Side-chain replacements in a nanobody designed against a bacterial (2Fe-2S)-binding protein

Target, a bacterial (2Fe-2S)-binding protein: MSEYFTVELDDNEKYEVPVQCPHRRGWLSKGQINRRRGVIICPLHYSKFCIRTGRALGGPACDDLDVRRVKD

Starting nanobody: EVQLVESGGGLVQAGGFLRLSCELRGSTLSKYFIAWFRQAPGKEREFVAGMLLFALYGEFVKGRFTISRDNAKSTVYLQMSSLKPEDTAIYFCARGGEGDYGEYEEDVDYWGRGTQVTVSS

Folding the sequences together gives this model.
Amino acid sequence: MSEYFTVELDDNEKYEVPVQCPHRRGWLSKGQINRRRGVIICPLHYSKFCIRTGRALGGPACDDLDVRRVKD
Amino acid sequence: EVQLVESGGGLVQAGGFLRLSCELRGSTLSKYFIAWFRQAPGKEREFVAGMLLFALYGEFVKGRFTISRDNAKSTVYLQMSSLKPEDTAIYFCARGGEGDYGEYEEDVDYWGRGTQVTVSS
């Protein structure tokens, strides 16, 4: 059930990001991304995460994302 | 040339409402996050609301403002209600890069001239 999608940031680094938000209610693949800052916002409750680290940055309290950097 | 043309500002009493409009010229609206920022005298410009796929709001909004868009008119609206004197500011329309949301000044590629909103007590 843990599906991932790939996000390429403005510095050309790529990350695998879980399709679903950690609290299992939102689809991060439908989220809004700032590629310069590496931030993604979940469309359901607007949880905000750092794509590079997975750290929750704001919005409803939830666990960090399990992100992975994709090597060249 | 891309232009953002704001309108709808003015003087209103506390508790009142205004609707700001931002017309995007020289570009299609549908692919861009369009945002409103505001700047009160002596303060930094701050994010108010923005929308690409869904609306984002600054925390101070607390349900008082609603952003919407009409792609056919290339226009984004900010409906403001329950206005307070601390909402007094110049309100700027802003457009960032294609497909990205942008809630910080550094994310903005094009600014409008701004429209003054003044809320009297």

The site comprised target strand residues Q32, I33, N34, V39, I41, C42, Y46 and K48, with loop residues D10, K30, G31, R35, R36, R37 and P43. The nanobody met it through CDR2 and CDR3. Numbering is sequential along each chain, not by an antibody scheme.

All structures and binding effects here were computed, not measured. Each variant was made from, and compared with, the best design so far, called the incumbent. Replacements always refer to the nanobody.

1. Y101→M and E103→D altered CDR3. Y101 had packed against target Q32, I33, N34, V39 and I41, while E103 formed a salt bridge with target K48. Predicted affinity fell. No reliable binding geometry emerged; losing the ring or shortening the acid could each have been responsible.

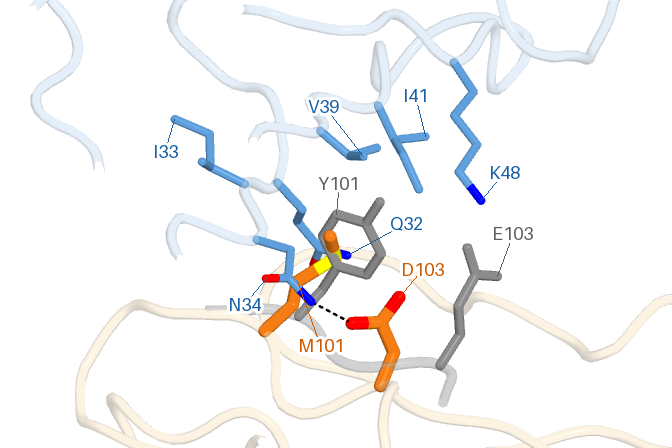
Y101→M and E103→D beside target Q32, I33, N34, V39, I41 and K48, with old side chains gray, new ones orange and target residues blue. Here and below, any dashes link polar atoms that lie close in one sampled model; the text goes by what most predictions agree on, which may be fewer bonds.

2. G97→P and D107→E also lay in CDR3. G97 had no stable target contact; D107 hydrogen-bonded to target N34 and paired with target R37. The calculation favored this variant, which became the incumbent. E107 kept both interactions and also packed against R37, while P97 made no lasting contact. Longer reach or a stiffer loop may have helped.

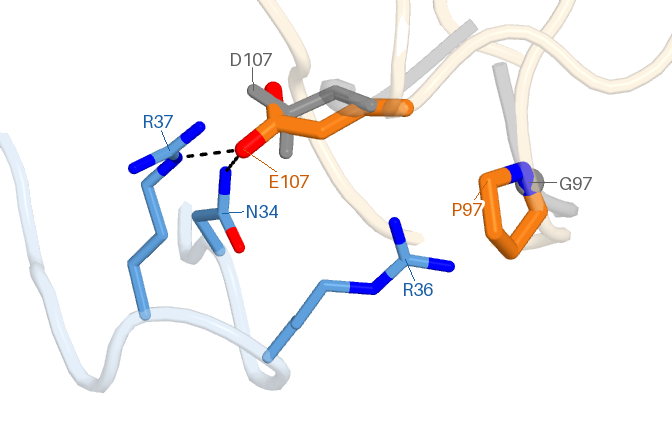
D107→E and G97→P, shown with target N34, R36 and R37.

3. F54→N in CDR2 accompanied Y101→R. F54 had rested against target G31, Q32, I41, P43 and Y46, and Y101 against the neighboring strand surface. The result was a large predicted loss, with no dependable model of the complex. Polar side chains probably substituted poorly for the rings, though their separate costs were unknown.

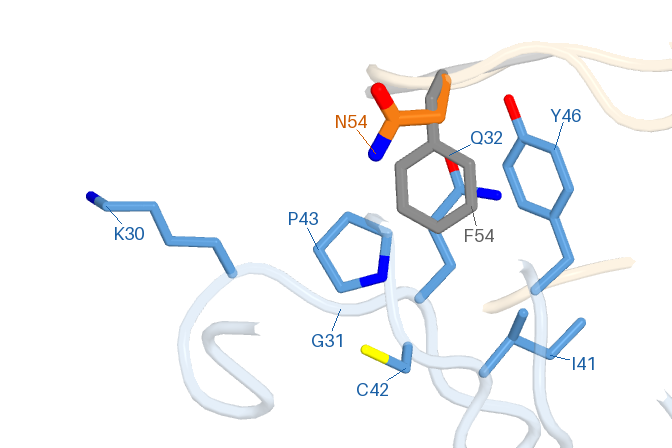
F54→N overlaid on the earlier pose, near target G31, Q32, I41, P43 and Y46.

4. A55→V in CDR2 and G102→R in CDR3 enlarged residues that had only grazed target Y46 and N34, respectively. The pair was computed to be strongly unfavorable, and its placement was uncertain. An added positive charge may have suited this arginine-rich site badly, but the branched valine could also have interfered.

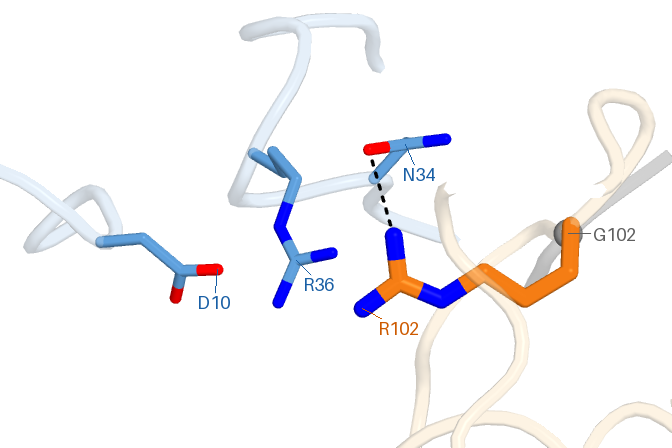
G102→R with target D10, N34 and R36.

5. E107→Q removed the charge from a residue that had bonded to target N34 and paired with target R37. Predicted affinity fell. Q107 kept the hydrogen bond, but lost the salt bridge and packed against target R36 instead of R37. Since glutamine and glutamate are similar in size, this single replacement suggested that the charge mattered.

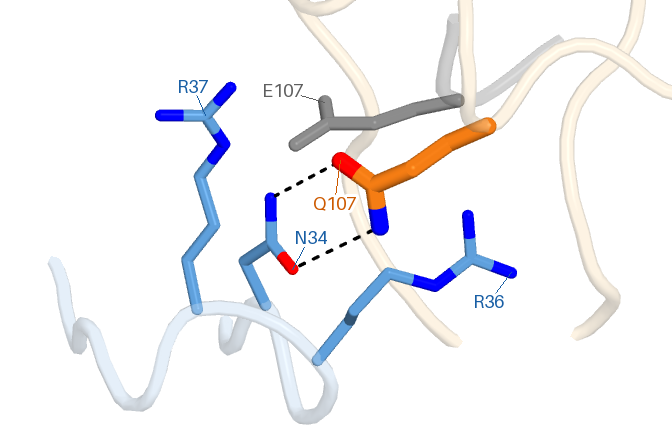
E107→Q among target N34, R36 and R37.

6. E103→Y and E107→N replaced the acids that had paired with target K48 and R37. The calculation heavily disfavored them and yielded no trustworthy pose. Removing both charges plausibly weakened attraction to this basic surface, although the changes in shape may also have counted.

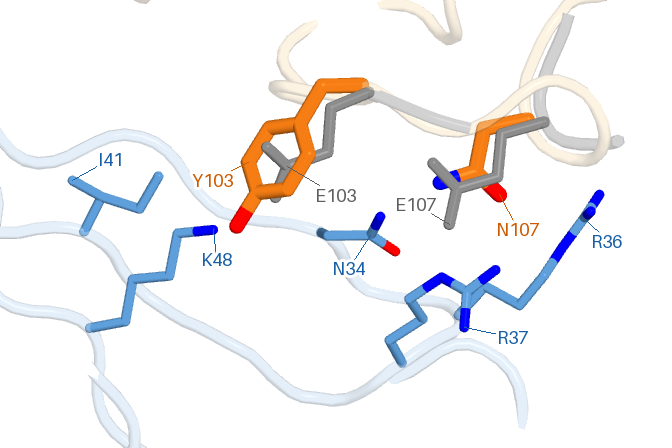
E103→Y and E107→N superposed on the earlier pose, with target N34, R37 and K48.

7. A55→N changed a residue that had brushed target Y46, and Y104→S, in CDR3, one that had lain against target R37. Together they were predicted to be deleterious. N55 still brushed Y46, while S104 scarcely reached R37. Nanobody D100 gained packing against target I33, but lost cover over the arginine seemed the likelier explanation.

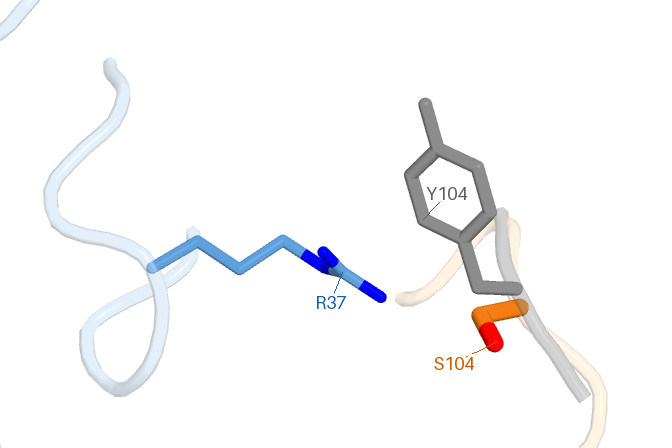
Y104→S next to target R37.

8. L53→Y changed a CDR2 residue that had packed against target Q32, and Y101→F removed the hydroxyl from the ring lying across target Q32, I33, N34, V39 and I41. Predicted affinity rose, and both were carried forward. Each kept its predecessor's contacts, including F101's backbone hydrogen bonds to target I33 and N34. The hydroxyl thus appeared dispensable, but the contacts did not explain the gain.

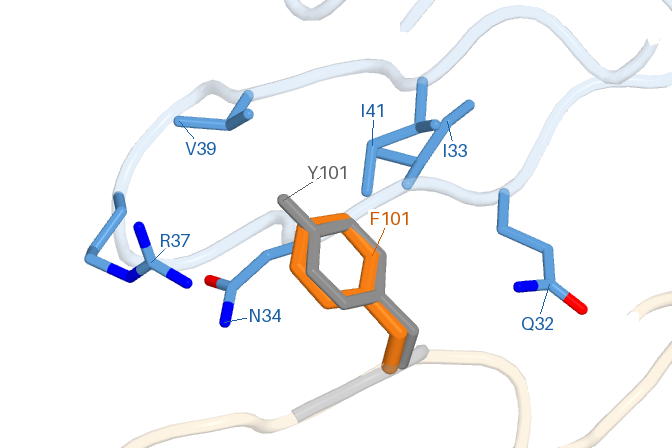
Y101→F against target Q32, I33, N34, V39 and I41.

9. F54→L exchanged the ring that had touched target G31, Q32, I41, P43 and Y46 for a smaller aliphatic group. Predicted affinity fell sharply. L54 kept the backbone hydrogen bond to Q32 but no longer reached G31 or I41, and nanobody L56 gained contact with Y46. Hydrophobicity alone apparently was insufficient; this patch seemed to need a broad ring.

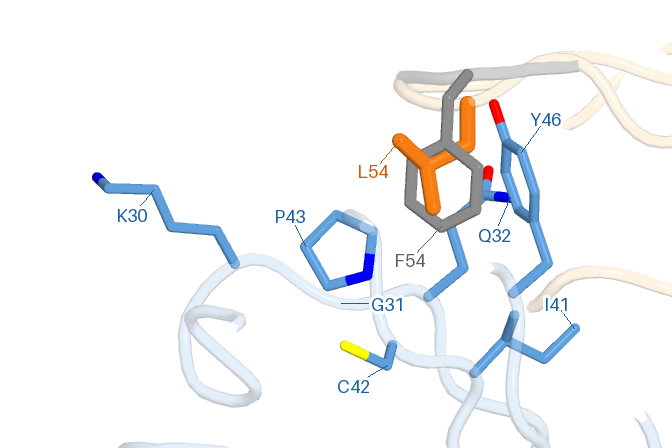
F54→L with target G31, Q32, I41, P43 and Y46.

10. F101→A removed the ring from the target's strand surface, and E103→V removed an acid that by then paired with both target R37 and K48. A large predicted loss followed, and the complex could not be modelled reliably. Lost packing and lost charge pairing were both plausible causes.

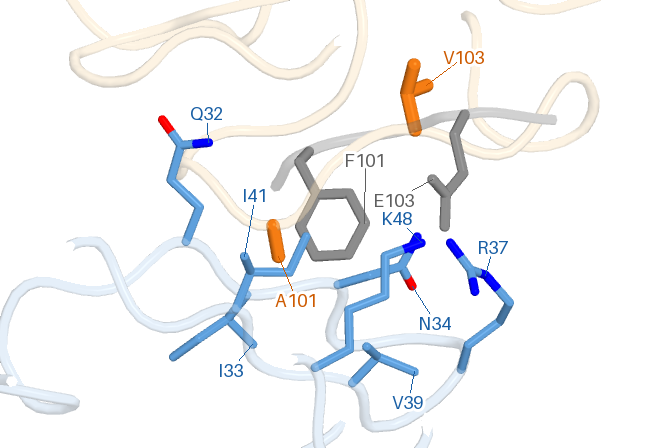
F101→A and E103→V placed on the earlier pose, with target I33, R37, V39, I41 and K48.

11. L52→V in CDR2 came with D100→N in CDR3. L52 had made a backbone hydrogen bond to target Q32. D100 had packed against target N34 and R35, bonding to the latter's backbone and pairing with its charge, while lying near the like-charged target D10. The variant was strongly disfavored by the calculation, and no convincing pose emerged. Valine's branching may have distorted CDR2, compounding the loss of the acid.

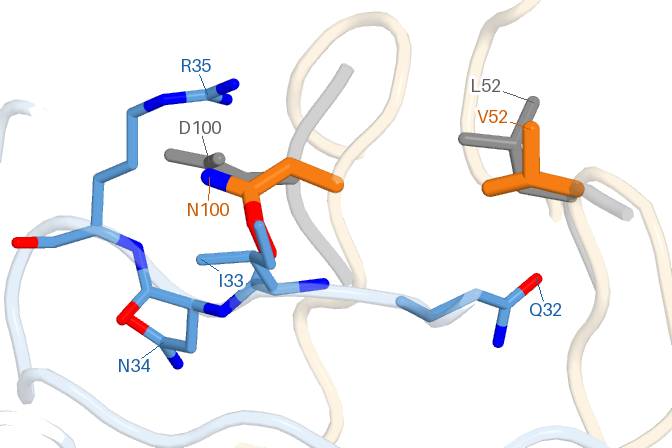
D100→N and L52→V near target Q32, I33, N34 and R35.

12. F54→Q and F101→K replaced the rings that had flanked target Q32 and I41. This combination was predicted to be highly deleterious, leaving the binding geometry unresolved. As in variant 3, flexible polar groups probably could not reproduce aromatic packing.

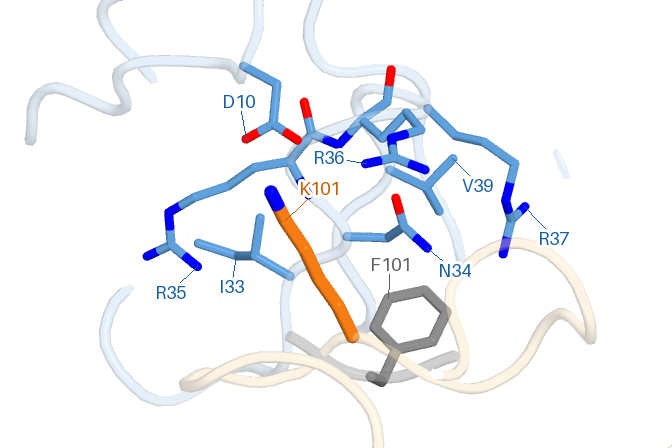
F101→K laid onto the earlier pose, with target I33, N34, R35, R36 and R37.

13. F54→I and L56→F moved the aromatic ring along CDR2, where both old residues had touched target I41. Predicted affinity dropped steeply, and no reliable pose was found. Variant 9 suggested that losing F54 could suffice, so the effect of F56 remained unclear.

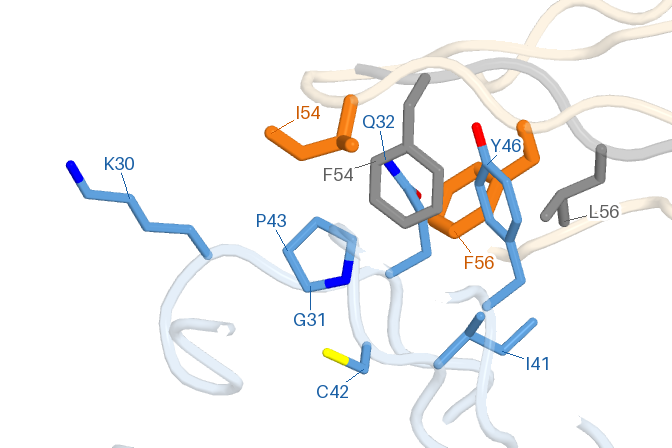
F54→I and L56→F beside target Q32, I41, P43 and Y46.

14. D100→N was paired with Y104→M, changing residues that had engaged target R35 and R37, respectively. The pair was computed to be unfavorable. N100 kept its packing and its hydrogen bond to R35's backbone, but lost the salt bridge. M104 still packed against R37, and nanobody E98 gained a backbone hydrogen bond to R35. The missing charge or ring may have been responsible. That this pose survived cast suspicion on L52→V in variant 11.

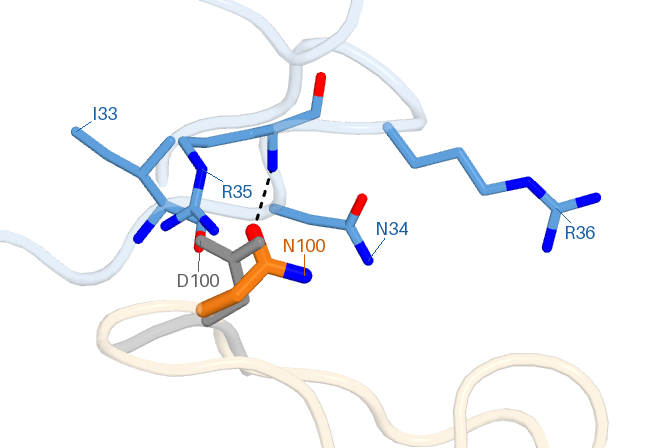
D100→N with target I33, N34, R35 and R36.

15. L52→H and L56→F replaced the leucines that had contacted target Q32 and I41, respectively. The calculation gave a large predicted loss and no credible pose. Either ring might have crowded CDR2, but neither replacement was tested alone.

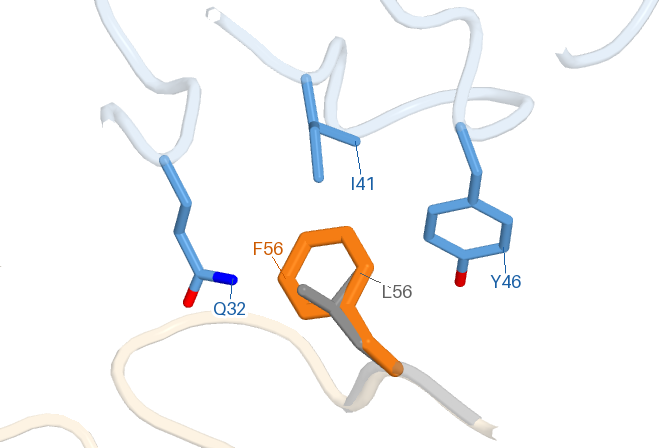
L56→F overlaid on the earlier pose, near target Q32, I41 and Y46.

16. G102→I put a branched hydrophobic side chain where glycine had lightly touched target N34. It was predicted to be beneficial and became the incumbent. I102 made no persistent target contact, but nanobody F33, in CDR1, now packed against target Q32. The effect was probably indirect, perhaps through loop shape. Bulk at position 102 was therefore unlikely, by itself, to explain variant 4.

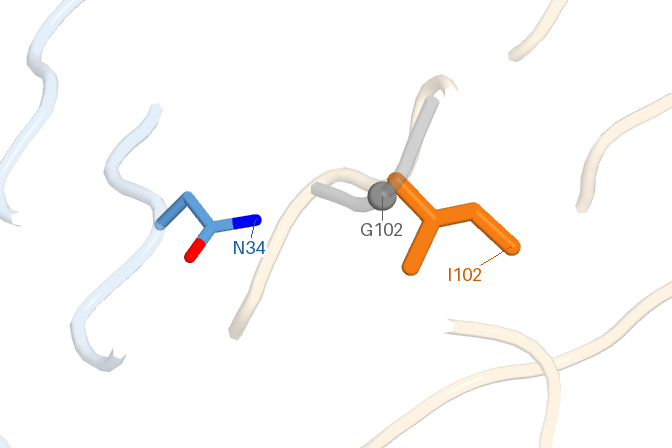
G102→I and target N34.

The best design carried L53→Y, G97→P, Y101→F, G102→I and D107→E. Its predicted affinity was far above that of the start, and its interface was modelled with confidence.

Final nanobody: EVQLVESGGGLVQAGGFLRLSCELRGSTLSKYFIAWFRQAPGKEREFVAGMLYFALYGEFVKGRFTISRDNAKSTVYLQMSSLKPEDTAIYFCARGPEGDFIEYEEEVDYWGRGTQVTVSS

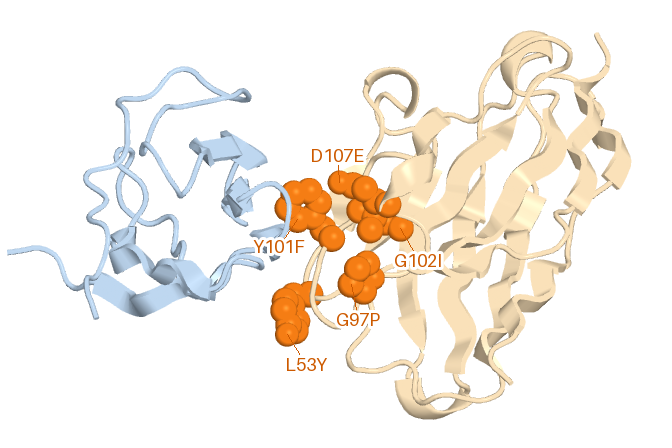
The final complex, with the target pale blue, the nanobody pale orange and the side chains that differ from the start as orange spheres.

For this target, the predictions favored aromatic packing bordered by acids. Nanobody position 54 called for phenylalanine over target G31, Q32, I41, C42, P43 and Y46. Position 101 suited an aromatic ring across target Q32, I33, N34, V39 and I41, with backbone hydrogen bonds anchoring it. Among the acids, E107 against target R37 had the most direct support. Evidence for D100 against target R35, E103 against target R37 and K48, and Y104 over R37 came from paired replacements.

The calculations also favored isoleucine at nanobody position 102 and, only in combination with other replacements, tyrosine at 53 and proline at 97. They argued against removing the rings at 54 or 101, neutralizing the interface acids and, less directly, adding positive charge to CDR3 or replacing the leucines at 52 and 56.